Biochemist: The target is a thioesterase domain-containing protein from Croceicoccus, or possibly one domain of it.

Its sequence is: MTWTIGAADHFVGSVLGRLFVRAESDGCARVRLEPLEHHRNVNGVYHGGAILSLIDSAIFPATMLLTGKTDLNVATIDLQTQFVAPGDLDRPLDALVTLTRETGRMTFTRGVVVQDDDVVASFTALQRKIAG

The starting design, a 70-residue minibinder, is: MITYEEVEQILKEGKLSKSERAKLILGFVRPEQLANKDLWLPYETFFELAEAVKNGASLEEIYKIVMENR

Predicted structure:
């Protein structure tokens, strides 16, 4: 089965907009969200839901990149996030994802969401491998 | 920093597992020899690359996909 992220994942394109992926030299994956006005909450900063959606959307490509398993398909079954600072809408958000562990049935991930070096959120997550 | 030629040589030696090969190729797409060391891949392009790697794409084919979609 080929990836149908664009077609099957209308949420990413319509709600988040443009995401970009990059490998980092320290064994993490970096996924960038470019700001759009509808990411803004009532207090004028990134909506917590946009940050959560970035994290969830980042985990899948990050897991592929970090494991090298290009036929890996996963579903998030747990995501815990601490919103530690407001996100400034005039800069992109970057999710920095690391793989804590891969087992036969699951992946354990963690990371931060940053703007430049400013930490906006921290997270841990668990995914179940599903038939692809 | 590993070069395109070194990556190509490692791949030709055939000693890497399927997943090790994919990690090397997917992680390599930002080396300076691609003339854009801060290259960001659009989300959709990353999955196109992952599919190409799954299907045995060469480093040259991967490079073309990256350069055409940056």
């Amino acid at each position: 089965m080929t990836w149908t992220i664009g077609a099957a994942d209308h949420f990413v394109g319509s709600v988040l907009g443009r995401l970009f992926v990059r490998a980092e030299s320290d064994g993490c994956a970096r996924v960038r969200l470019e700001p759009l006005e509808h990411h803004r909450n009532v207090n004028g900063v990134y909506h917590g839901g946009a940050i959560l959606s970035l994290i969830d959307s980042a985990i899948f490509p990050a897991t592929m990149l970090l494991t090298g398993k290009t036929d890996l398909n996963v579903a998030t079954i747990d995501l815990q996030t601490q919103f530690v600072a407001p996100g400034d809408l005039d800069r992109p958000l970057d999710a920095l994802v690391t793989l804590t562990r891969e087992t036969g049935r699951m992946t354990f991930t963690r990371g931060v969401v940053v703007q430049d070096d400013d930490v906006v959120a921290s997270f841990t997550a668990l995914q179940r491998k599903i038939a692809g | 920093m590993i070069t395109y030629e070194e990556v190509e040589q490692i791949l030709k030696e055939g000693k890497l597992s399927k997943s090790e090969r994919a990690k090397l190729i997917l992680g390599f797409v930002r080396p300076e020899q691609l003339a854009n060391k801060d290259l960001w891949l659009p989300y959709e392009t990353f999955f196109e690359l992952a599919e190409a790697v799954k299907n045995g794409a060469s480093l040259e084919e991967i490079y073309k996909i990256v350069m055409e979609n940056r």

Where does it sit?

Structural biologist: Binder helices 2 and 3 and the loop between them cover the target's strand at Leu19 to Glu24 and its largely nonpolar helix around Pro61, Met64 and Leu65. All the structures and binding effects we discuss are computed predictions, not laboratory measurements.

Biochemist: Binder Arg30, in helix 2, rests on target Ala23 and Glu24. Would p.Arg30Pro help or hurt?

Structural biologist: Neither, by prediction. Proline makes no lasting target contact, so the arginine's packing seems dispensable in this design.

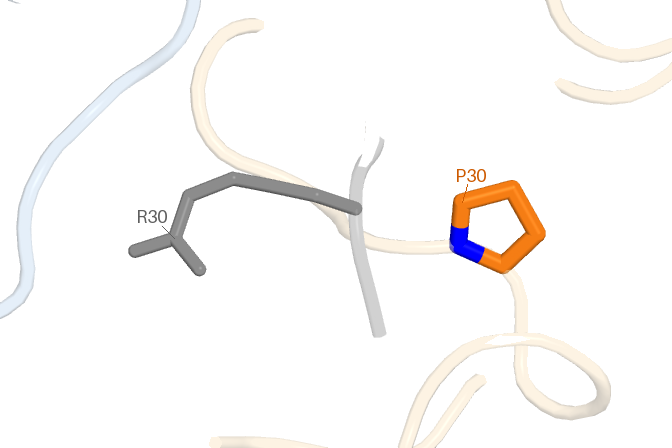
The p.Arg30Pro site, with the old binder overlaid on the new pose, the old side chain gray and the new orange; target residues, blue in these close-ups, are too distant to appear. The close-ups each come from a single predicted structure, whose polar contacts are dashed; the discussion ignores those that don't recur across predictions.

Biochemist: Binder Trp40, in the loop, lies against target Phe20, Val21, Arg22, Arg30 and Arg32. Is p.Trp40Phe a gain, a loss or neutral?

Structural biologist: Neutral in the model. Phenylalanine reaches the same residues, so a smaller aromatic ring apparently covers this strand surface adequately.

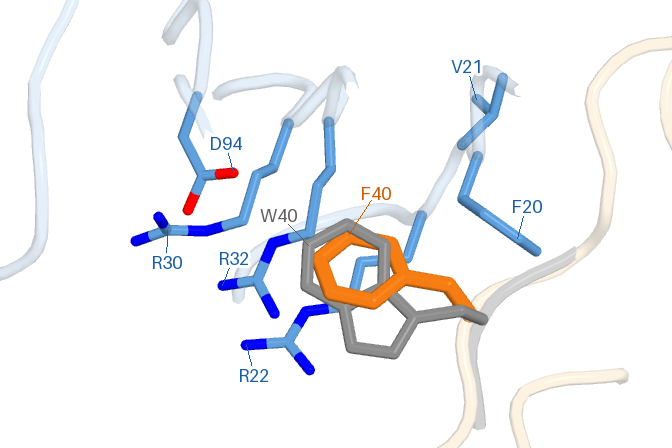
The p.Trp40Phe mutation beside target Phe20, Val21, Arg22, Arg30 and Arg32.

Biochemist: One variant combines p.Arg30Phe, p.Trp40Tyr, p.Tyr43Ala and p.Phe47Lys. Besides those first two positions, it alters binder helix 3, where Tyr43 touches target Val12, Leu19, Ser57 and Pro61, and Phe47 touches target Ile5, Phe60, Pro61 and Met64. True or false: it binds less well than the running best.

Structural biologist: True, as predicted, and it has no reliable placement. Removing rings and putting a charge against nonpolar residues could be costly, but no single mutation can be blamed.

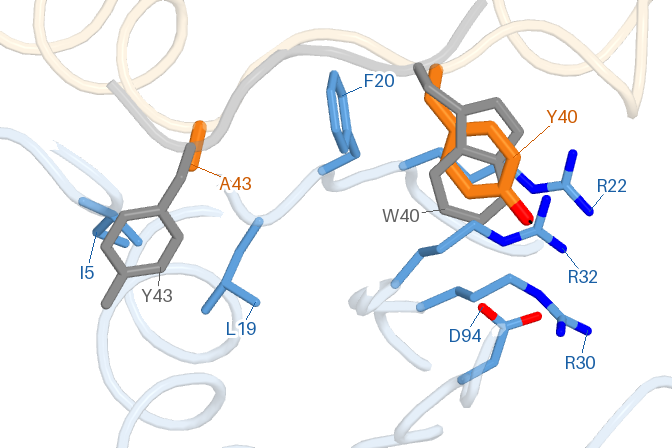
The p.Trp40Tyr and p.Tyr43Ala mutations, with target Leu19, Phe20, Arg22 and Arg32.

Biochemist: Binder Phe46, in helix 3, nestles among target Val21, Pro61, Met64 and Leu65. How does p.Phe46Val change affinity?

Structural biologist: It lowers the predicted affinity and leaves the pose uncertain. Valine is probably too short to fill this hydrophobic patch between strand and helix.

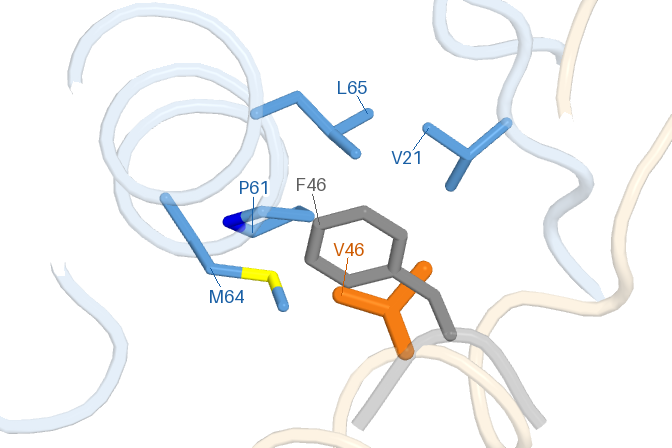
The p.Phe46Val mutation, with target Val21, Pro61, Met64 and Leu65.

Biochemist: Binder Ala22 contacts target Gly68, and binder Lys23 contacts target Leu66 and Thr67, both from helix 2. Would p.Ala22Asn and p.Lys23Pro, together with p.Arg30Lys and p.Phe46Leu, help or hurt?

Structural biologist: Hurt, the model says, and it finds no convincing arrangement. Proline might disrupt the helix, or leucine might underfill the phenylalanine's space; this variant cannot separate them.

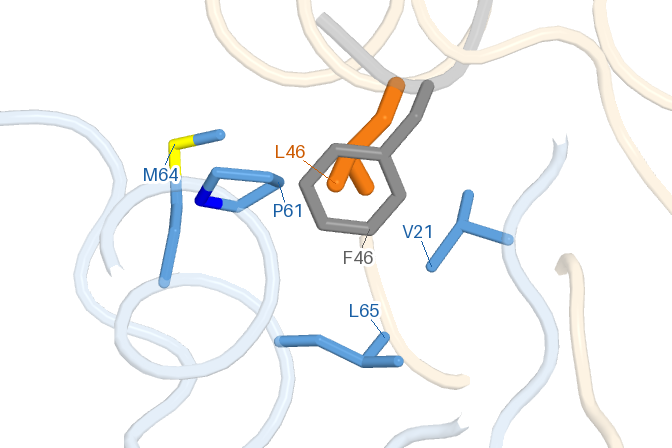
The p.Phe46Leu mutation, with target Val21, Pro61, Met64 and Leu65.

Biochemist: Binder Leu39, in the loop, only grazes target Arg22. How would you label p.Leu39Ile?

Structural biologist: Neutral for predicted binding. Isoleucine grazes the same residue, and such a peripheral position probably cares little about branching.

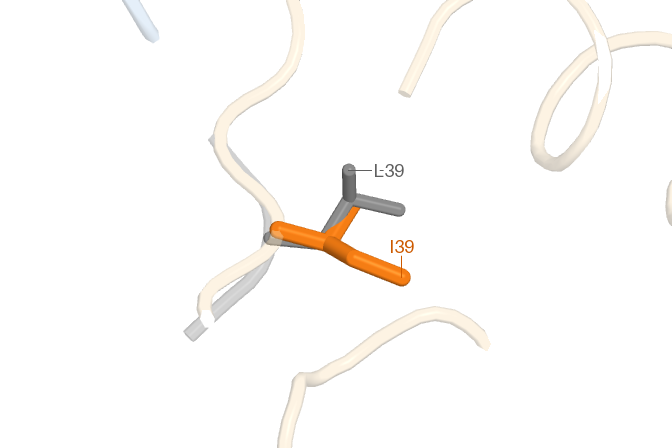
The p.Leu39Ile site, with no target residue near enough to draw.

Biochemist: Back to binder Phe46 and its hydrophobic patch. True or false: p.Phe46His binds less well than the running best.

Structural biologist: True in the prediction, with no dependable pose. Histidine keeps a ring, but a smaller, polar one. Taken with valine, this suggests the patch needs both bulk and hydrophobicity.

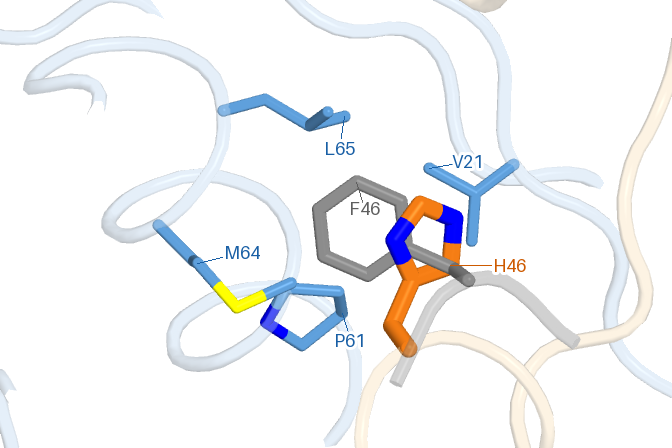
The p.Phe46His mutation, with target Val21, Pro61, Met64 and Leu65.

Biochemist: Binder Lys23 leans on target Leu66 and Thr67. What does p.Lys23Phe do to affinity?

Structural biologist: Predicted affinity stays about level. The binder shifts, the ring meets target Ala23 and Leu65, and binder Lys37 gains a backbone hydrogen bond to target Arg22. It looks like an even trade.

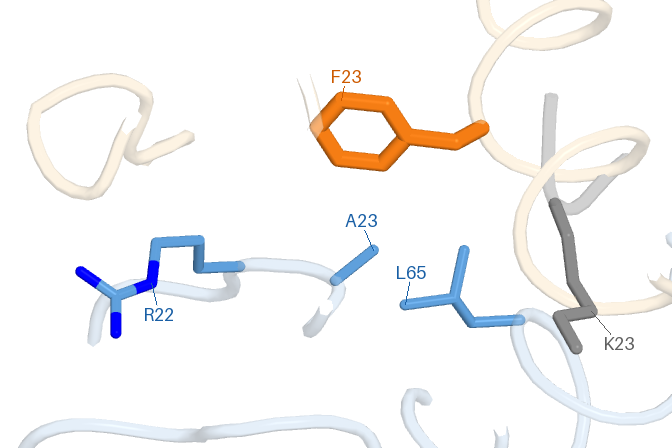
The p.Lys23Phe mutation near target Arg22, Ala23 and Leu65, with the old binder overlaid on the new pose.

Biochemist: Binder Gly27, in helix 2, just brushes target Ala23 and Leu65. Would p.Gly27Glu help or hurt?

Structural biologist: Neither is expected. Glutamate finds no stable partner, and binder Lys23 leaves target Leu66 and Thr67, suggesting those contacts contribute little.

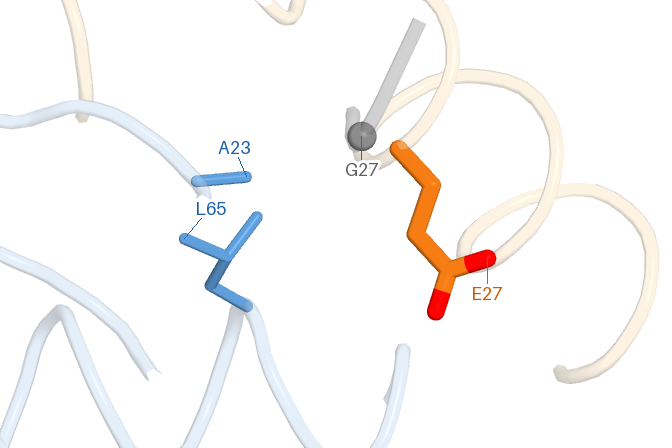
The p.Gly27Glu mutation, with target Ala23 and Leu65.

Biochemist: Now p.Lys18Gln, p.Ala22Ile, p.Leu39Ala and p.Pro42Val together. In the binder, Lys18 skims target Gly68, Ala22 sits against it, Leu39 grazes target Arg22, and the loop's Pro42 rests on target Phe20. Gain, loss or neutral?

Structural biologist: A predicted loss, without a trustworthy pose. Isoleucine may crowd the target, or losing proline may loosen the loop, but neither is isolated.

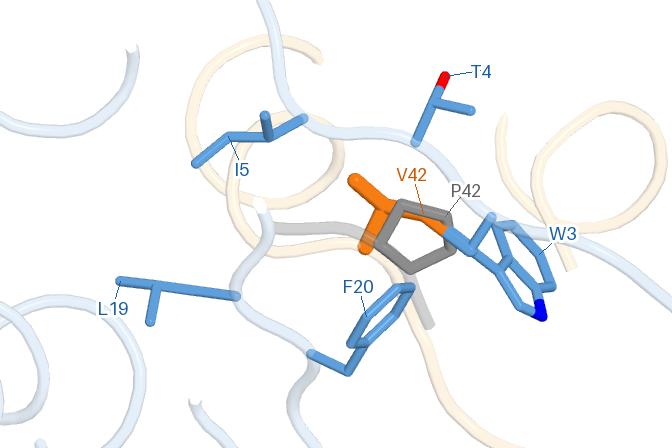
The p.Pro42Val mutation, with target Trp3, Ile5, Leu19 and Phe20.

Biochemist: Binder Lys64, in helix 4, has no regular target contact. True or false: p.Lys64Arg weakens binding.

Structural biologist: False; it is predicted to bind about as well. Arginine keeps the charge and also stays off the interface, so little change makes sense.

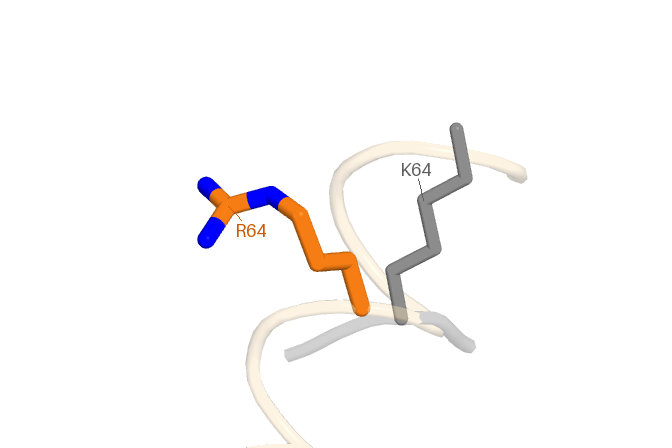
The p.Lys64Arg site, with no target residue within drawing range.

Biochemist: Binder Lys18, in helix 2, only skims target Gly68. How does p.Lys18Pro change affinity?

Structural biologist: It raises the predicted affinity, and this becomes the running best. Proline skims the same residue, so contacts don't explain the gain. It may stiffen this end of the helix.

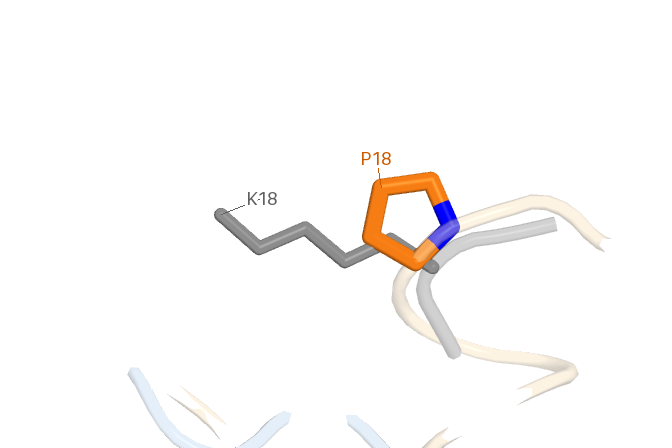
The p.Lys18Pro site, with no target residue close enough to show.

Biochemist: Binder Leu41, in the loop, shares a backbone hydrogen bond with target Val21. Would p.Leu41Pro help or hurt?

Structural biologist: Hurt, according to the model. Yet that bond survives, and binder Glu44 gains contact with target Gly6, so the contacts give no clear cause. Proline might strain the loop.

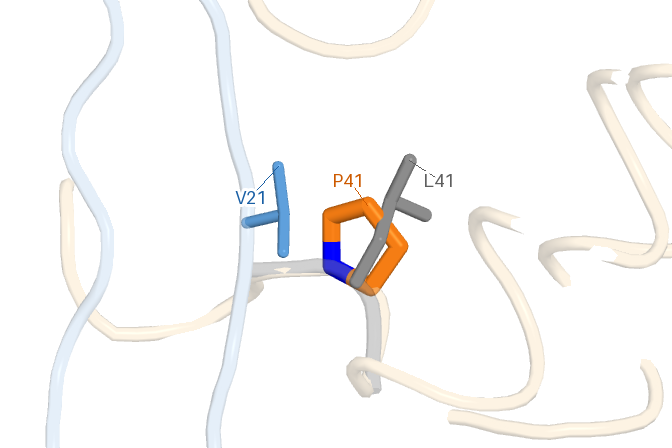
The p.Leu41Pro mutation beside target Val21.

Biochemist: Consider p.Val29Ile, p.Leu41Asn, p.Glu44Met and p.Lys54Leu together. Binder Val29 and Glu44 have no consistent target contacts, Leu41 has that backbone bond, and Lys54, in helix 3, now lightly touches target Thr70 and Asp71. Your label?

Structural biologist: A large predicted loss, with the placement in doubt. Like proline, asparagine might unsettle the loop, and leucine cannot pair with the target's aspartate, but the cause is unresolved.

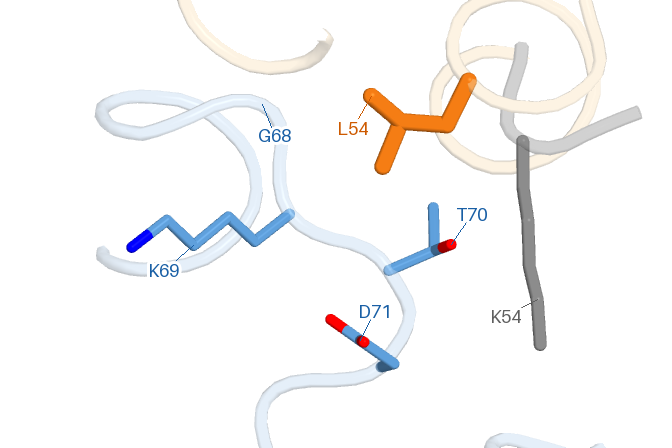
The p.Lys54Leu mutation, with target Gly68, Lys69, Thr70 and Asp71.

Biochemist: Another variant has p.Leu26Phe, p.Lys37Pro, p.Ile62Val and p.Glu68Gly. Binder Leu26, in helix 2, contacts target Leu65; the loop's Lys37 and helix 4's Ile62 and Glu68 contact nothing consistently. True or false: it binds less well than the running best.

Structural biologist: False; it is predicted to bind far better, and all four mutations carry forward. Binder Phe26 spans target Leu65, Gly68 and Thr70, binder Pro37 brushes target Arg22, and the helix 4 residues stay clear. Binder Lys54 also forms a salt bridge with target Asp71. The ring's broader coverage is a plausible contributor, but the credit belongs to the set.

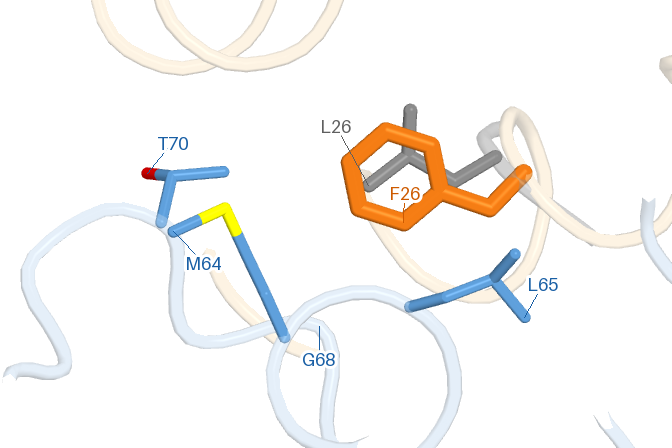
The p.Leu26Phe mutation, with target Met64, Leu65, Gly68 and Thr70.

Biochemist: Binder Ile25, in helix 2, has no persistent target contact. How does p.Ile25Leu affect affinity?

Structural biologist: Predicted affinity falls sharply. Leucine makes no steady contact either, but the pose moves. Binder Ser19 and Lys23 leave the target's Thr67–Gly68 stretch, while new contacts, including a salt bridge from binder Asp38 to target Arg22, fail to compensate. Isoleucine's shape may help position the helix from within.

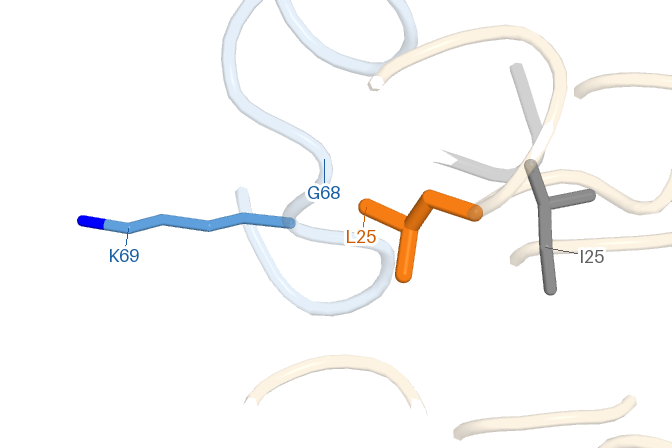
The p.Ile25Leu mutation, with target Gly68 and Lys69.

Biochemist: Binder Phe47 lies against target Ile5, Phe60, Pro61 and Met64. Would p.Phe47Val help or hurt?

Structural biologist: Hurt badly, by prediction. Valine retains target Ile5 and Phe60 but loses Pro61 and Met64, and binder helix 2 exchanges some contacts. This nonpolar surface seems to need the ring's reach, which also fits the earlier variant with lysine here.

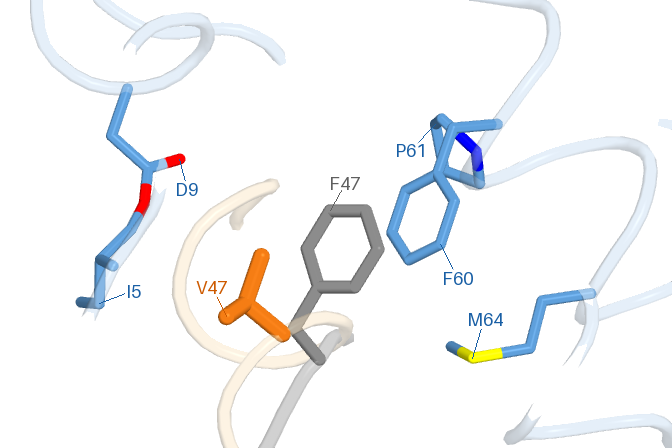
The p.Phe47Val mutation, with target Ile5, Phe60, Pro61 and Met64.

Biochemist: Binder Pro31, in helix 2, currently presses against target Arg22. Is p.Pro31Ser a gain, a loss or neutral?

Structural biologist: A large predicted gain, making it the running best. Serine has no lasting target contact, but the binder repositions. Binder Arg30 now lies on target Leu65 and hydrogen-bonds to the backbone of Leu65 and Leu66, while binder Ser19, Ala22 and Lys23 lose contacts around target Thr67 and Gly68. Removing proline may relax the helix, letting the arginine reach carbonyls near the target helix's end.

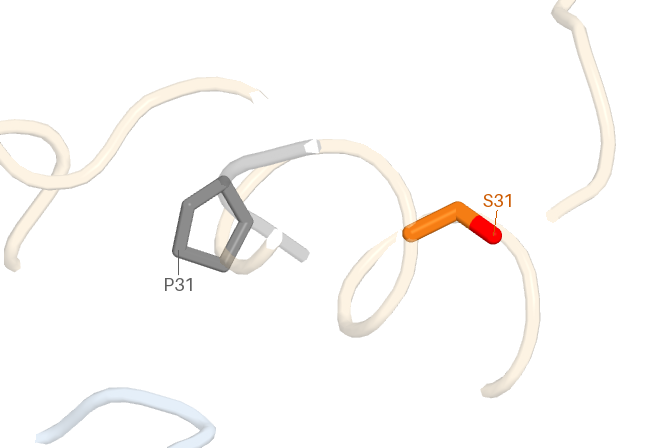
The p.Pro31Ser site, with the old binder overlaid on the new pose and no target residue near enough to draw.

Biochemist: Binder Tyr43 now touches target Trp3, Val12, Leu19 and Pro61, and hydrogen-bonds to the backbone of target Leu19 and Ser57. True or false: p.Tyr43Arg weakens binding.

Structural biologist: False; predicted binding is about equal, so tyrosine stays. Arginine keeps target Val12 and Leu19, including the backbone-to-backbone bond, but drops the other partners, and binder Phe46 loses target Val21. Its long aliphatic stem may partly replace the ring.

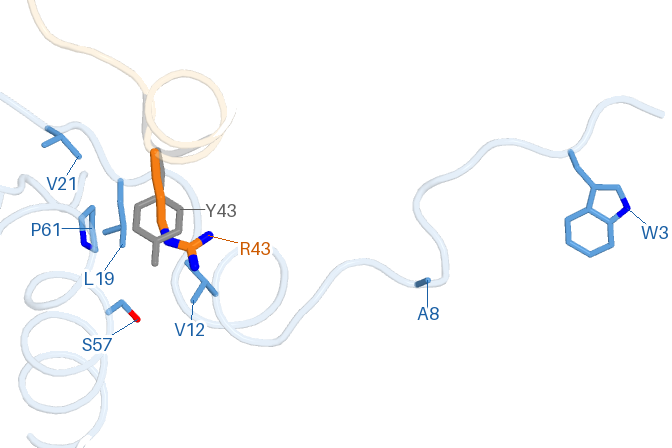
The p.Tyr43Arg mutation, with target Trp3, Val12, Leu19, Ser57 and Pro61.

Biochemist: Which design is best overall?

Structural biologist: The one carrying p.Lys18Pro, p.Leu26Phe, p.Pro31Ser, p.Lys37Pro, p.Ile62Val and p.Glu68Gly. It is predicted to bind far better than the start, with a confidently modelled interface.

Its sequence is: MITYEEVEQILKEGKLSPSERAKLIFGFVRSEQLANPDLWLPYETFFELAEAVKNGASLEEVYKIVMGNR

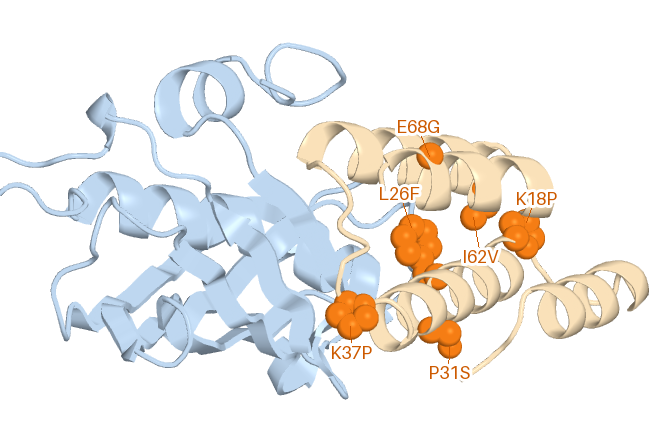
The whole final complex, target pale blue and binder pale orange, with side chains that differ from the start as orange spheres.

Biochemist: So what does this target want from a binder?

Structural biologist: The predictions favor large nonpolar rings at binder positions 46 and 47, covering target Val21, Phe60, Pro61, Met64 and Leu65. Binder Phe26 extends that cover toward target Thr70, though its benefit is never isolated.

Along the target's strand, they favor backbone hydrogen bonds from binder Leu41 and Tyr43 to target Val21 and Leu19, joined in the final design by bonds from binder Gln33 to the backbone of target Val21 and Ala23. Binder position 40 accepts tryptophan or phenylalanine, and 43 accepts tyrosine or arginine. Binder Arg30, dispensable at first, ends up bonding to the target helix's backbone.

Binder residues with little or no target contact matter too: the predictions favor proline at 18, isoleucine at 25 and serine over proline at 31. They argue against valine or histidine at 46, valine at 47, proline at 41 and even the conservative leucine at 25.